An asparagine sits in a surface loop of 7-carboxy-7-deazaguanine synthase (QueE) from Hyperthermus butylicus, at a site that mixes leucines and prolines with charged side chains. This is the target for an 84-residue helical minibinder. All structures and outcomes here are computed predictions, and none has been checked at the bench.

Target sequence: MSRSARRKTSALNTVLRVVEVFASIQGEGPFTGTYSVFVRLAGCNLRCPFCDTRYAWSLEAGKPLGVEELVEEIARYEPSLVVITGGEPLLQRHPLNSLVEGLESLGLRVQLETNGILPAPARDEQLWRVYHVVSPKDVPVRVPGAKLHPSWVDYARATGRAWFKFLVANEQHVREVAEYVAKLGIPRSRVYIMPLTPEKLDMKELLELHSRIASLAVKWRLNFSPRLHLLVQLP

Starting binder: SPEDVIREIDETLAKVWELTAKALEAARRGNLEEAARYLREALELMRKAAELARRIGHEELEREIREYIEFIERLIEIIREQRE

Predicted complex (target, then binder):
């Protein structure tokens, strides 16, 4: 098979629409504090009112990049973690699996961030082997159309490679999250609550909110996620 | 009312994502014609959602939905090419 024919046959599998690639610290969830390279993919299937990356909603915000080229760019940063985020990365599922394969061949650890509307990885996907932080958008602030796909709970139980992260502002929100995860059978050890930060908080207000939500995490026996990058003013 | 139209758009998008999930499952099982059928159905619903957004003058939402239409159309073409 000629080089041209092979590239045409797998074009979707080898090209991603990428908004940005940058080095920073993972500020949220189970890998908080890790030196990371972020790969933000274009396109989202939601328009959450609290989204802080609205510039990634449009597919036109992303440039087409070849997977091989992207792997080389990521590797030059020498990351401890590659965080694939977006928009919603699973909208580009087929070439994303190719990216994961390339990153794994270099021994790079990968974490995906997803809203969980599209199904969890199948056993024969490269995505099966990476870590996932799933942020359902139907609780506590419900976004219409944002139903968590049930396969994520099965995947988390089968692999131990998925966690569930929820934005909360107060104890009422935490109660709703606790009821939701209990109903779905998600163990508390896999659940993170994280401060829902209004636009424009000063540092004092941001710290007070973190303290309040952290105290609620202890009270409700849930894990706490900071928004560390906001506290230390990193991207 | 505009709020009723927005609710209809949200319900339509929920059906689109359900169909997209079914398409991904069909493709995983090697049922590429079935995957394409689900994506074509999702495309029809996305076109309906785009028209609803246009009707209430929500230009940004209409533009975003039409960009997703282009994305889905490309996915259908790639699925068809894999069959050949």
């Amino acid at each position: 098979m000629s080089r041209s024919a092979r590239r045409k046959t797998s074009a979707l599998n080898t090209v991603l629409r990428v908004v940005e690639v940058f080095a920073s610290i993972q500020g949220e969830g189970p890998f908080t504090g890790t030196y990371s390279v972020f790969v933000r993919l274009a396109g989202c299937n939601l328009r959450c009112p609290f989204c802080d990356t609205r510039y990634a909603w449009s597919l036109e915000a992303g440039k087409p990049l070849g997977v091989e080229e992207l792997v080389e760019e990521i590797a030059r940063y020498e990351p401890s973690l590659v965080v694939i985020t977006g928009g919603e990365p699973l909208l580009q599922r087929h070439p994303l699996n190719s990216l994961v394969e390339g990153l794994e061949s270099l021994g790079l650890r990968v974490q995906l961030e997803t809203n969980g509307i599209l199904p969890a990885p199948a056993r024969d996907e490269q995505l099966w082997r990476v870590y996932h932080v799933v942020s359902p958008k139907d609780v506590p602030v419900r976004v219409p159309g944002a139903k968590l796909h049930p396969s994520w709970v099965d995947y988390a139980r089968a692999t131990g490679r998925a966690w569930f992260k929820f934005l909360v502002a107060n104890e009422q929100h935490v109660r709703e999250v606790a009821e939701y995860v209990a109903k779905l059978g998600i163990p508390r050890s896999r659940v993170y609550i994280m401060p829902l930060t209004p636009e424009k908080l000063d540092m004092k207000e941001l710290l007070e909110l973190h303290s309040r939500i952290a105290s609620l995490a202890v009270k409700w026996r849930l894990n706490f996620s900071p928004r560390l990058h906001l506290l230390v003013q990193l991207p | 009312s505009p709020e009723d139209v927005i609710r209809e758009i949200d319900e339509t998008l929920a059906k689109v994502w359900e169909l997209t999930a079914k398409a991904l499952e069909a493709a995983r099982r090697g049922n590429l014609e079935e995957a394409a059928r689900y994506l074509r159905e999702a495309l029809e619903l996305m076109r309906k959602a785009a028209e609803l957004a246009r009707r209430i003058g929500h230009e940004e939402l209409e533009r975003e939905i039409r960009e997703y239409i282009e994305f889905i159309e490309r996915l259908i073409e790639i699925i068809r090419e894999q069959r050949e």

That asparagine is the target's N45, and the binder meets it with W17 from helix 1 and Y68 from helix 3.

## Round 1: F71M

The binder's F71, on helix 3, rests against target L59 and L91. What happens when its ring gives way to methionine?

Prediction: The modelled interaction gets much stronger, and this becomes the running best. M71 keeps target L91 and reaches C44 and N45. Binder L13 meets target P144, while Y68 moves its hydrogen bond from the target backbone at N45 to R47. A non-aromatic side chain may let the helix settle more comfortably.

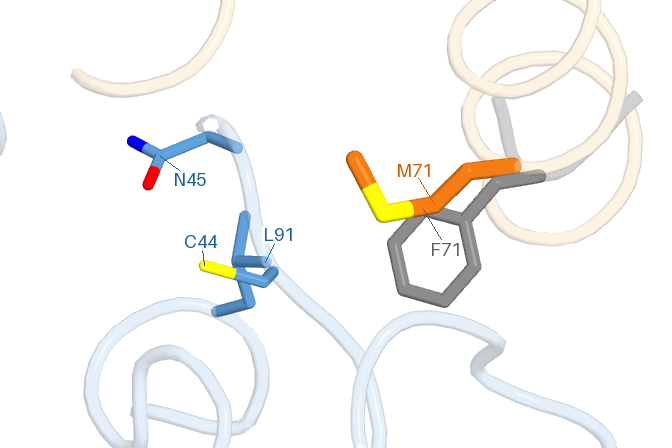
F71M beside target C44, N45 and L91, with the old side chain gray, the new one orange and target residues blue. The close-ups each come from a single predicted structure, whose polar contacts are dashed; some don't hold up in repeat predictions, and the text doesn't count them.

## Round 2: E84Y

The binder's terminal E84 has no lasting contact with the target. What does a tyrosine do there?

Prediction: Modelled strength hardly moves, so the mutation is dropped. Y84 touches target N13, Q92 and P95 and hydrogen-bonds to the backbone at L12, L91 and R93. Binder W17, however, loses a hydrogen bond to the target's N45 backbone, which may offset those gains.

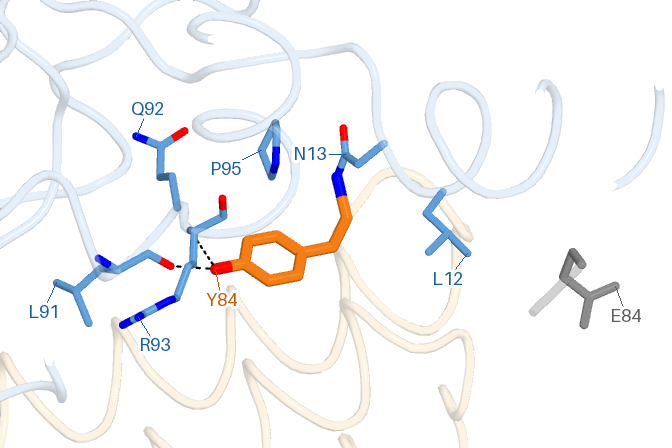
E84Y with target L12, N13, L91, Q92, R93 and P95.

## Round 3: E25Y and M71L

Binder E25 has no regular target partner, while M71 lies against target C44, N45 and L91. How do tyrosine and leucine compare?

Prediction: The pair weakens the modelled interaction and is set aside. L71 touches target L59 and L91, and Y25 finds no partner. The binder loses W17's hydrogen bond, L13's contact with target P144 and R28's salt bridge to target D124, despite gains elsewhere on helix 1. This round alone cannot separate the two mutations.

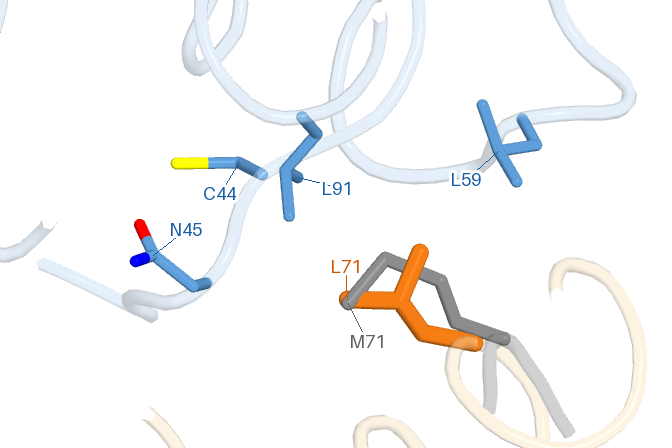
M71L among target C44, N45, L59 and L91.

## Round 4: W17T and R74S

Binder W17 lies against target N45 and I117 and hydrogen-bonds to the N45 backbone. Binder R74 touches target L59 and pairs with E60, though it sits near the target's like-charged R17. What if both become small and polar?

Prediction: A far weaker modelled interaction results, and the running best stands. The binder can no longer be placed reliably. Losing a broad ring and a salt bridge together probably removes too much support.

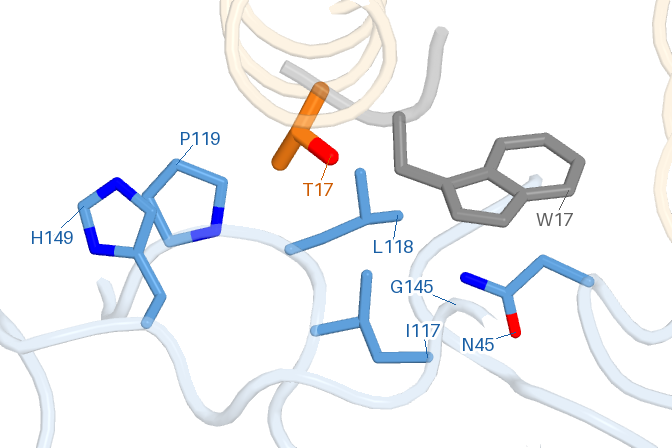
W17T with target N45, I117, L118, P119, G145 and H149.

## Round 5: E60D and M71L

The binder's own E60 makes no consistent target contact, and M71 still touches target C44, N45 and L91. How does leucine fare alongside a shorter acid?

Prediction: The modelled interaction is about as strong as before, and neither mutation is kept. L71 again meets target L59 and L91, while D60 stays unengaged. Leucine seems tolerable, which points toward E25Y as the trouble in round 3.

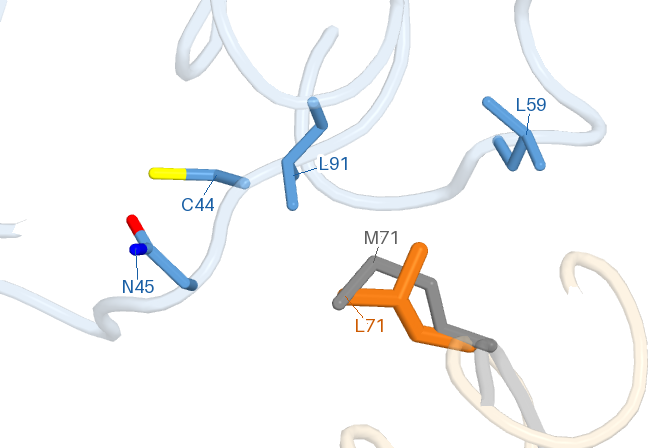
M71L with target C44, N45, L59 and L91.

## Round 6: R7E and M71L

Binder R7, on helix 1, has no stable target contact. What if its charge is reversed while leucine again replaces M71 beside target C44, N45 and L91?

Prediction: The modelled interaction gets slightly stronger, and both mutations join the running best. L71 rests on target L59 and L91, and E7 gains no partner. Comparison with round 5 suggests a small benefit from R7E, though the contacts do not explain it.

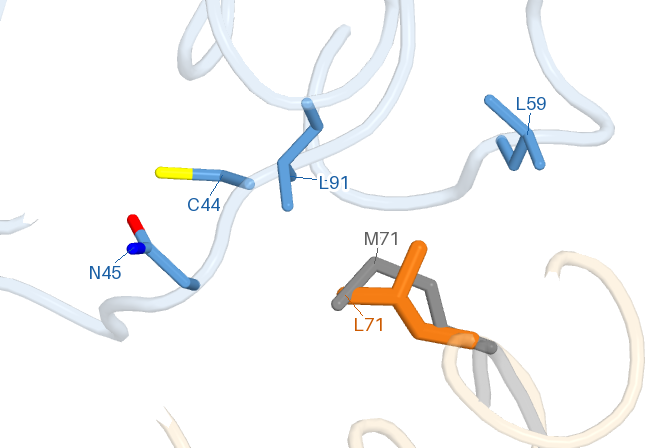
M71L next to target C44, N45, L59 and L91.

## Round 7: E7R and W17F

The binder's unengaged E7 returns to arginine. W17, which covers target N45 and I117 and bonds to the N45 backbone, becomes phenylalanine. What does the smaller ring change?

Prediction: Modelled strength falls sharply, so the pair is discarded. F17 touches target N45, L46, I117 and G145, but has no ring NH to donate a hydrogen bond. Binder E67 and Y68 also lose contacts with target R47. W17F is the likelier cause, though it is not tested alone.

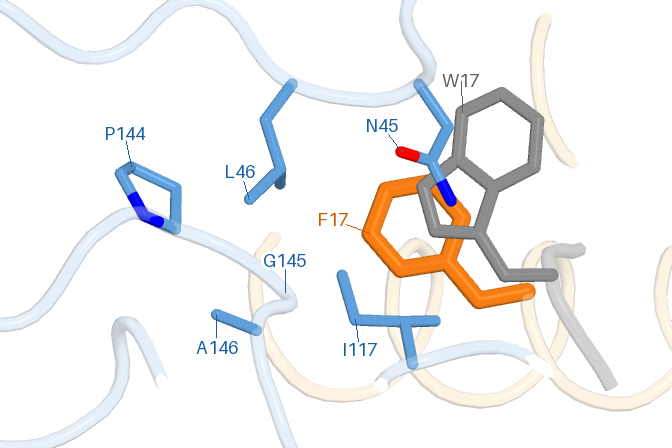
W17F with target N45, L46, I117 and P144 through A146.

## Round 8: E7R and L75Y

Binder L75 only grazes target L91. What comes of putting tyrosine there and restoring arginine at the contact-free position 7?

Prediction: The modelled interaction weakens, and the running best is unchanged. Y75 reaches target L12 and hydrogen-bonds to the L91 backbone, while binder L24 and R28 pick up target H94. These added contacts do not account for the decline.

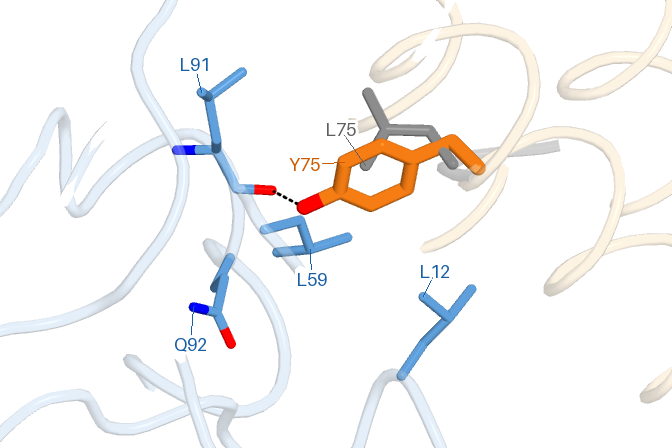
L75Y near target L12, L59, L91 and Q92.

## Round 9: E7R and E64L

Binder E64 leans on target R47, whereas E7 has no partner. What if they become leucine and arginine, respectively?

Prediction: The modelled interaction becomes much weaker, with no dependable placement of the binder, and neither mutation stays. An acid plausibly suits the positive R47 better than a hydrocarbon does, although both mutations make the binder less negative.

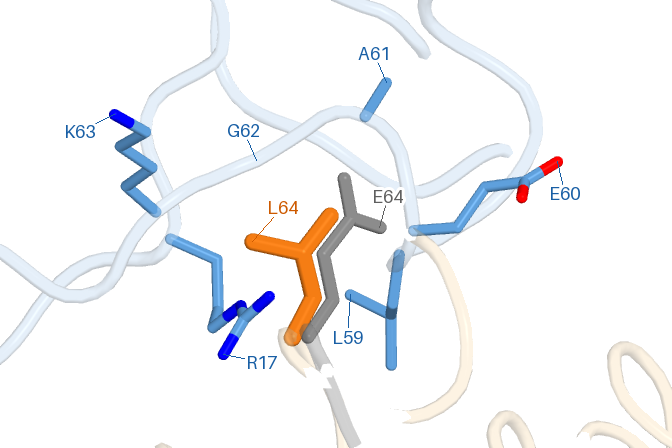
E64L with target R17 and L59 through K63.

## Round 10: T20V, A27E, A36E and L39Q

Binder T20 brushes target L91, while A27 on helix 1 and A36 and L39 on helix 2 make no sustained target contact. What does changing all four do?

Prediction: A slight gain in modelled strength makes this the running best. V20 still only brushes L91, and the others remain unengaged. The contacts offer no explanation, and no single mutation can take the credit.

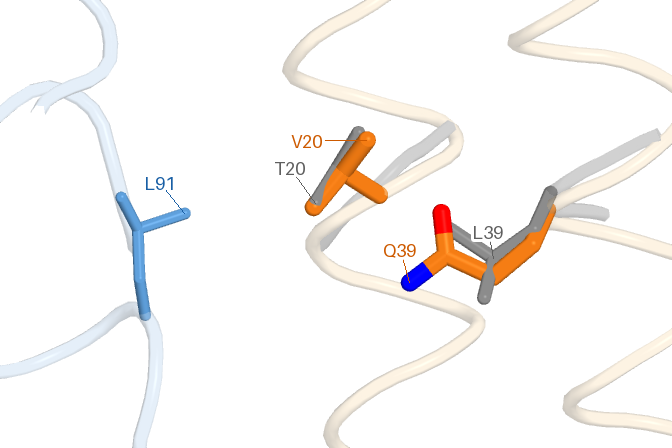
T20V and L39Q with target L91.

## Round 11: E7R and E25A

Neither of the binder's glutamates at 7 and 25 holds on to the target. Does replacing them with arginine and alanine matter?

Prediction: The modelled interaction holds level, and the pair is left behind. Neither new residue finds a partner. Binder R28 gains contact with target H94, while binder R29 loses its salt bridge to target D124.

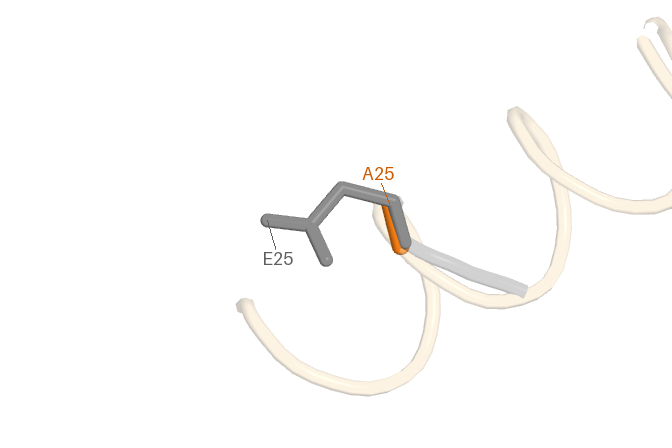
E25A, with no target residue near enough to draw.

## Round 12: E7R and Q82D

Like E7, the binder's Q82 lacks a regular target contact. What does aspartate do there, alongside E7R?

Prediction: There is little change in modelled strength, so the running best stays. D82 touches target L12, but binder R28 and R29 lose salt bridges to target E125 and D124, respectively. Gains and losses may cancel.

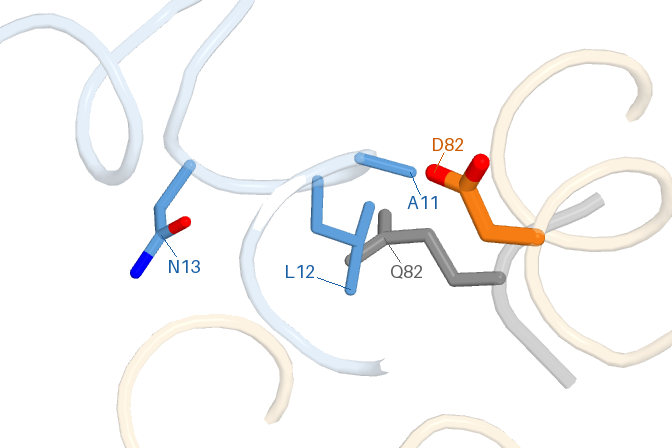
Q82D beside target A11, L12 and N13.

## Round 13: E7R and I78L

Binder I78 skims target R17 and L59. How does its isomer leucine fare, with the unengaged E7 again becoming arginine?

Prediction: The modelled interaction is much the same, and the mutations are not carried forward. L78 meets target L12, and binder E81 and Q82 reach target T9. Perhaps balancing this, binder R29 loses target D124 and binder L71 loses target L91.

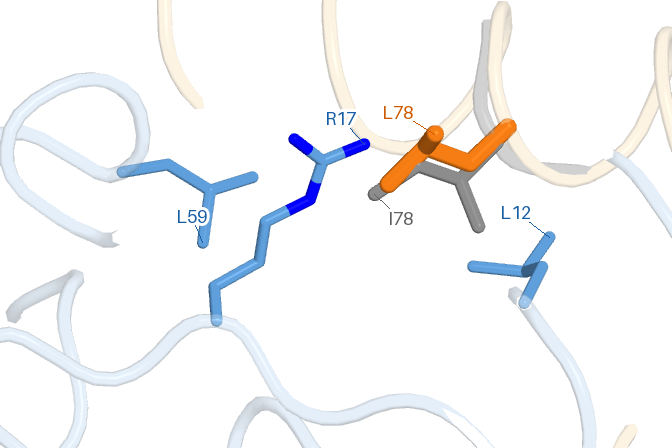
I78L with target L12, R17 and L59.

## Round 14: E7R and E27Q

Binder E7 and E27 both lack lasting target contacts. What follows when one turns positive and the other neutral?

Prediction: Modelled strength is essentially unchanged, and the running best remains. Neither new side chain engages the target, though binder Q82 now touches target L12.

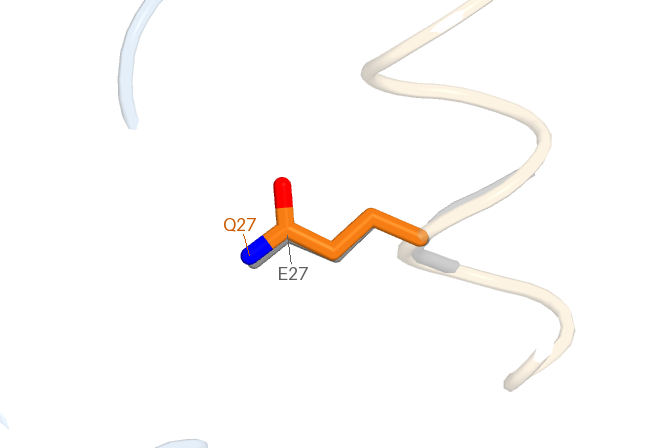
E27Q, with no target residue close enough to show.

## What this target wants

The best design overall comes from round 10 and carries R7E, T20V, A27E, A36E, L39Q and F71L. Its modelled interaction is far stronger than the starting binder's, and its interface is confidently predicted.

Final binder: SPEDVIEEIDETLAKVWELVAKALEAERRGNLEEAERYQREALELMRKAAELARRIGHEELEREIREYIELIERLIEIIREQRE

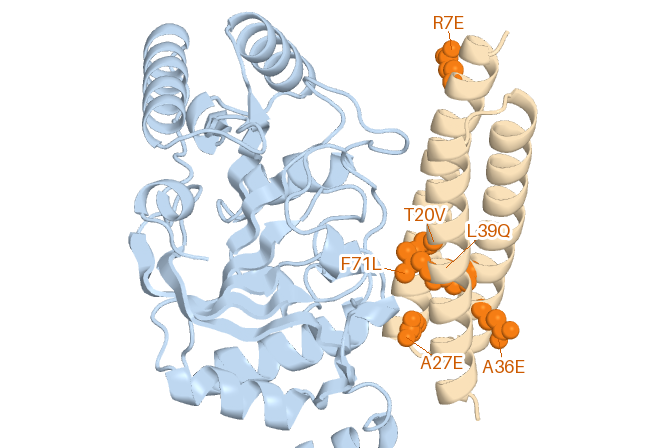
The final complex, with the target pale blue, the binder pale orange and side chains that differ from the start as orange spheres.

The predictions favor a binder that holds the target's N45 loop with two aromatic residues: tryptophan at 17, bonding to the N45 backbone, and tyrosine at 68, bonding to the R47 backbone. At binder position 71, beside target L91, they prefer methionine or leucine to phenylalanine. Binder L13, A21, L24 and L61 add nonpolar packing.

Around this center, the favored design matches charges. Binder E64 and E67 face target R47, and D10 pairs with target R142. Binder R28 and R29 meet the target's acidic D124 and E125 patch, and R74 pairs with target E60.

The predictions argue against shrinking binder W17, stripping the charge from 64 or 74, or placing tyrosine at 25 or 75, although each of these came with another mutation. Extra contacts from positions 78, 82 and 84 bring no clear predicted gain.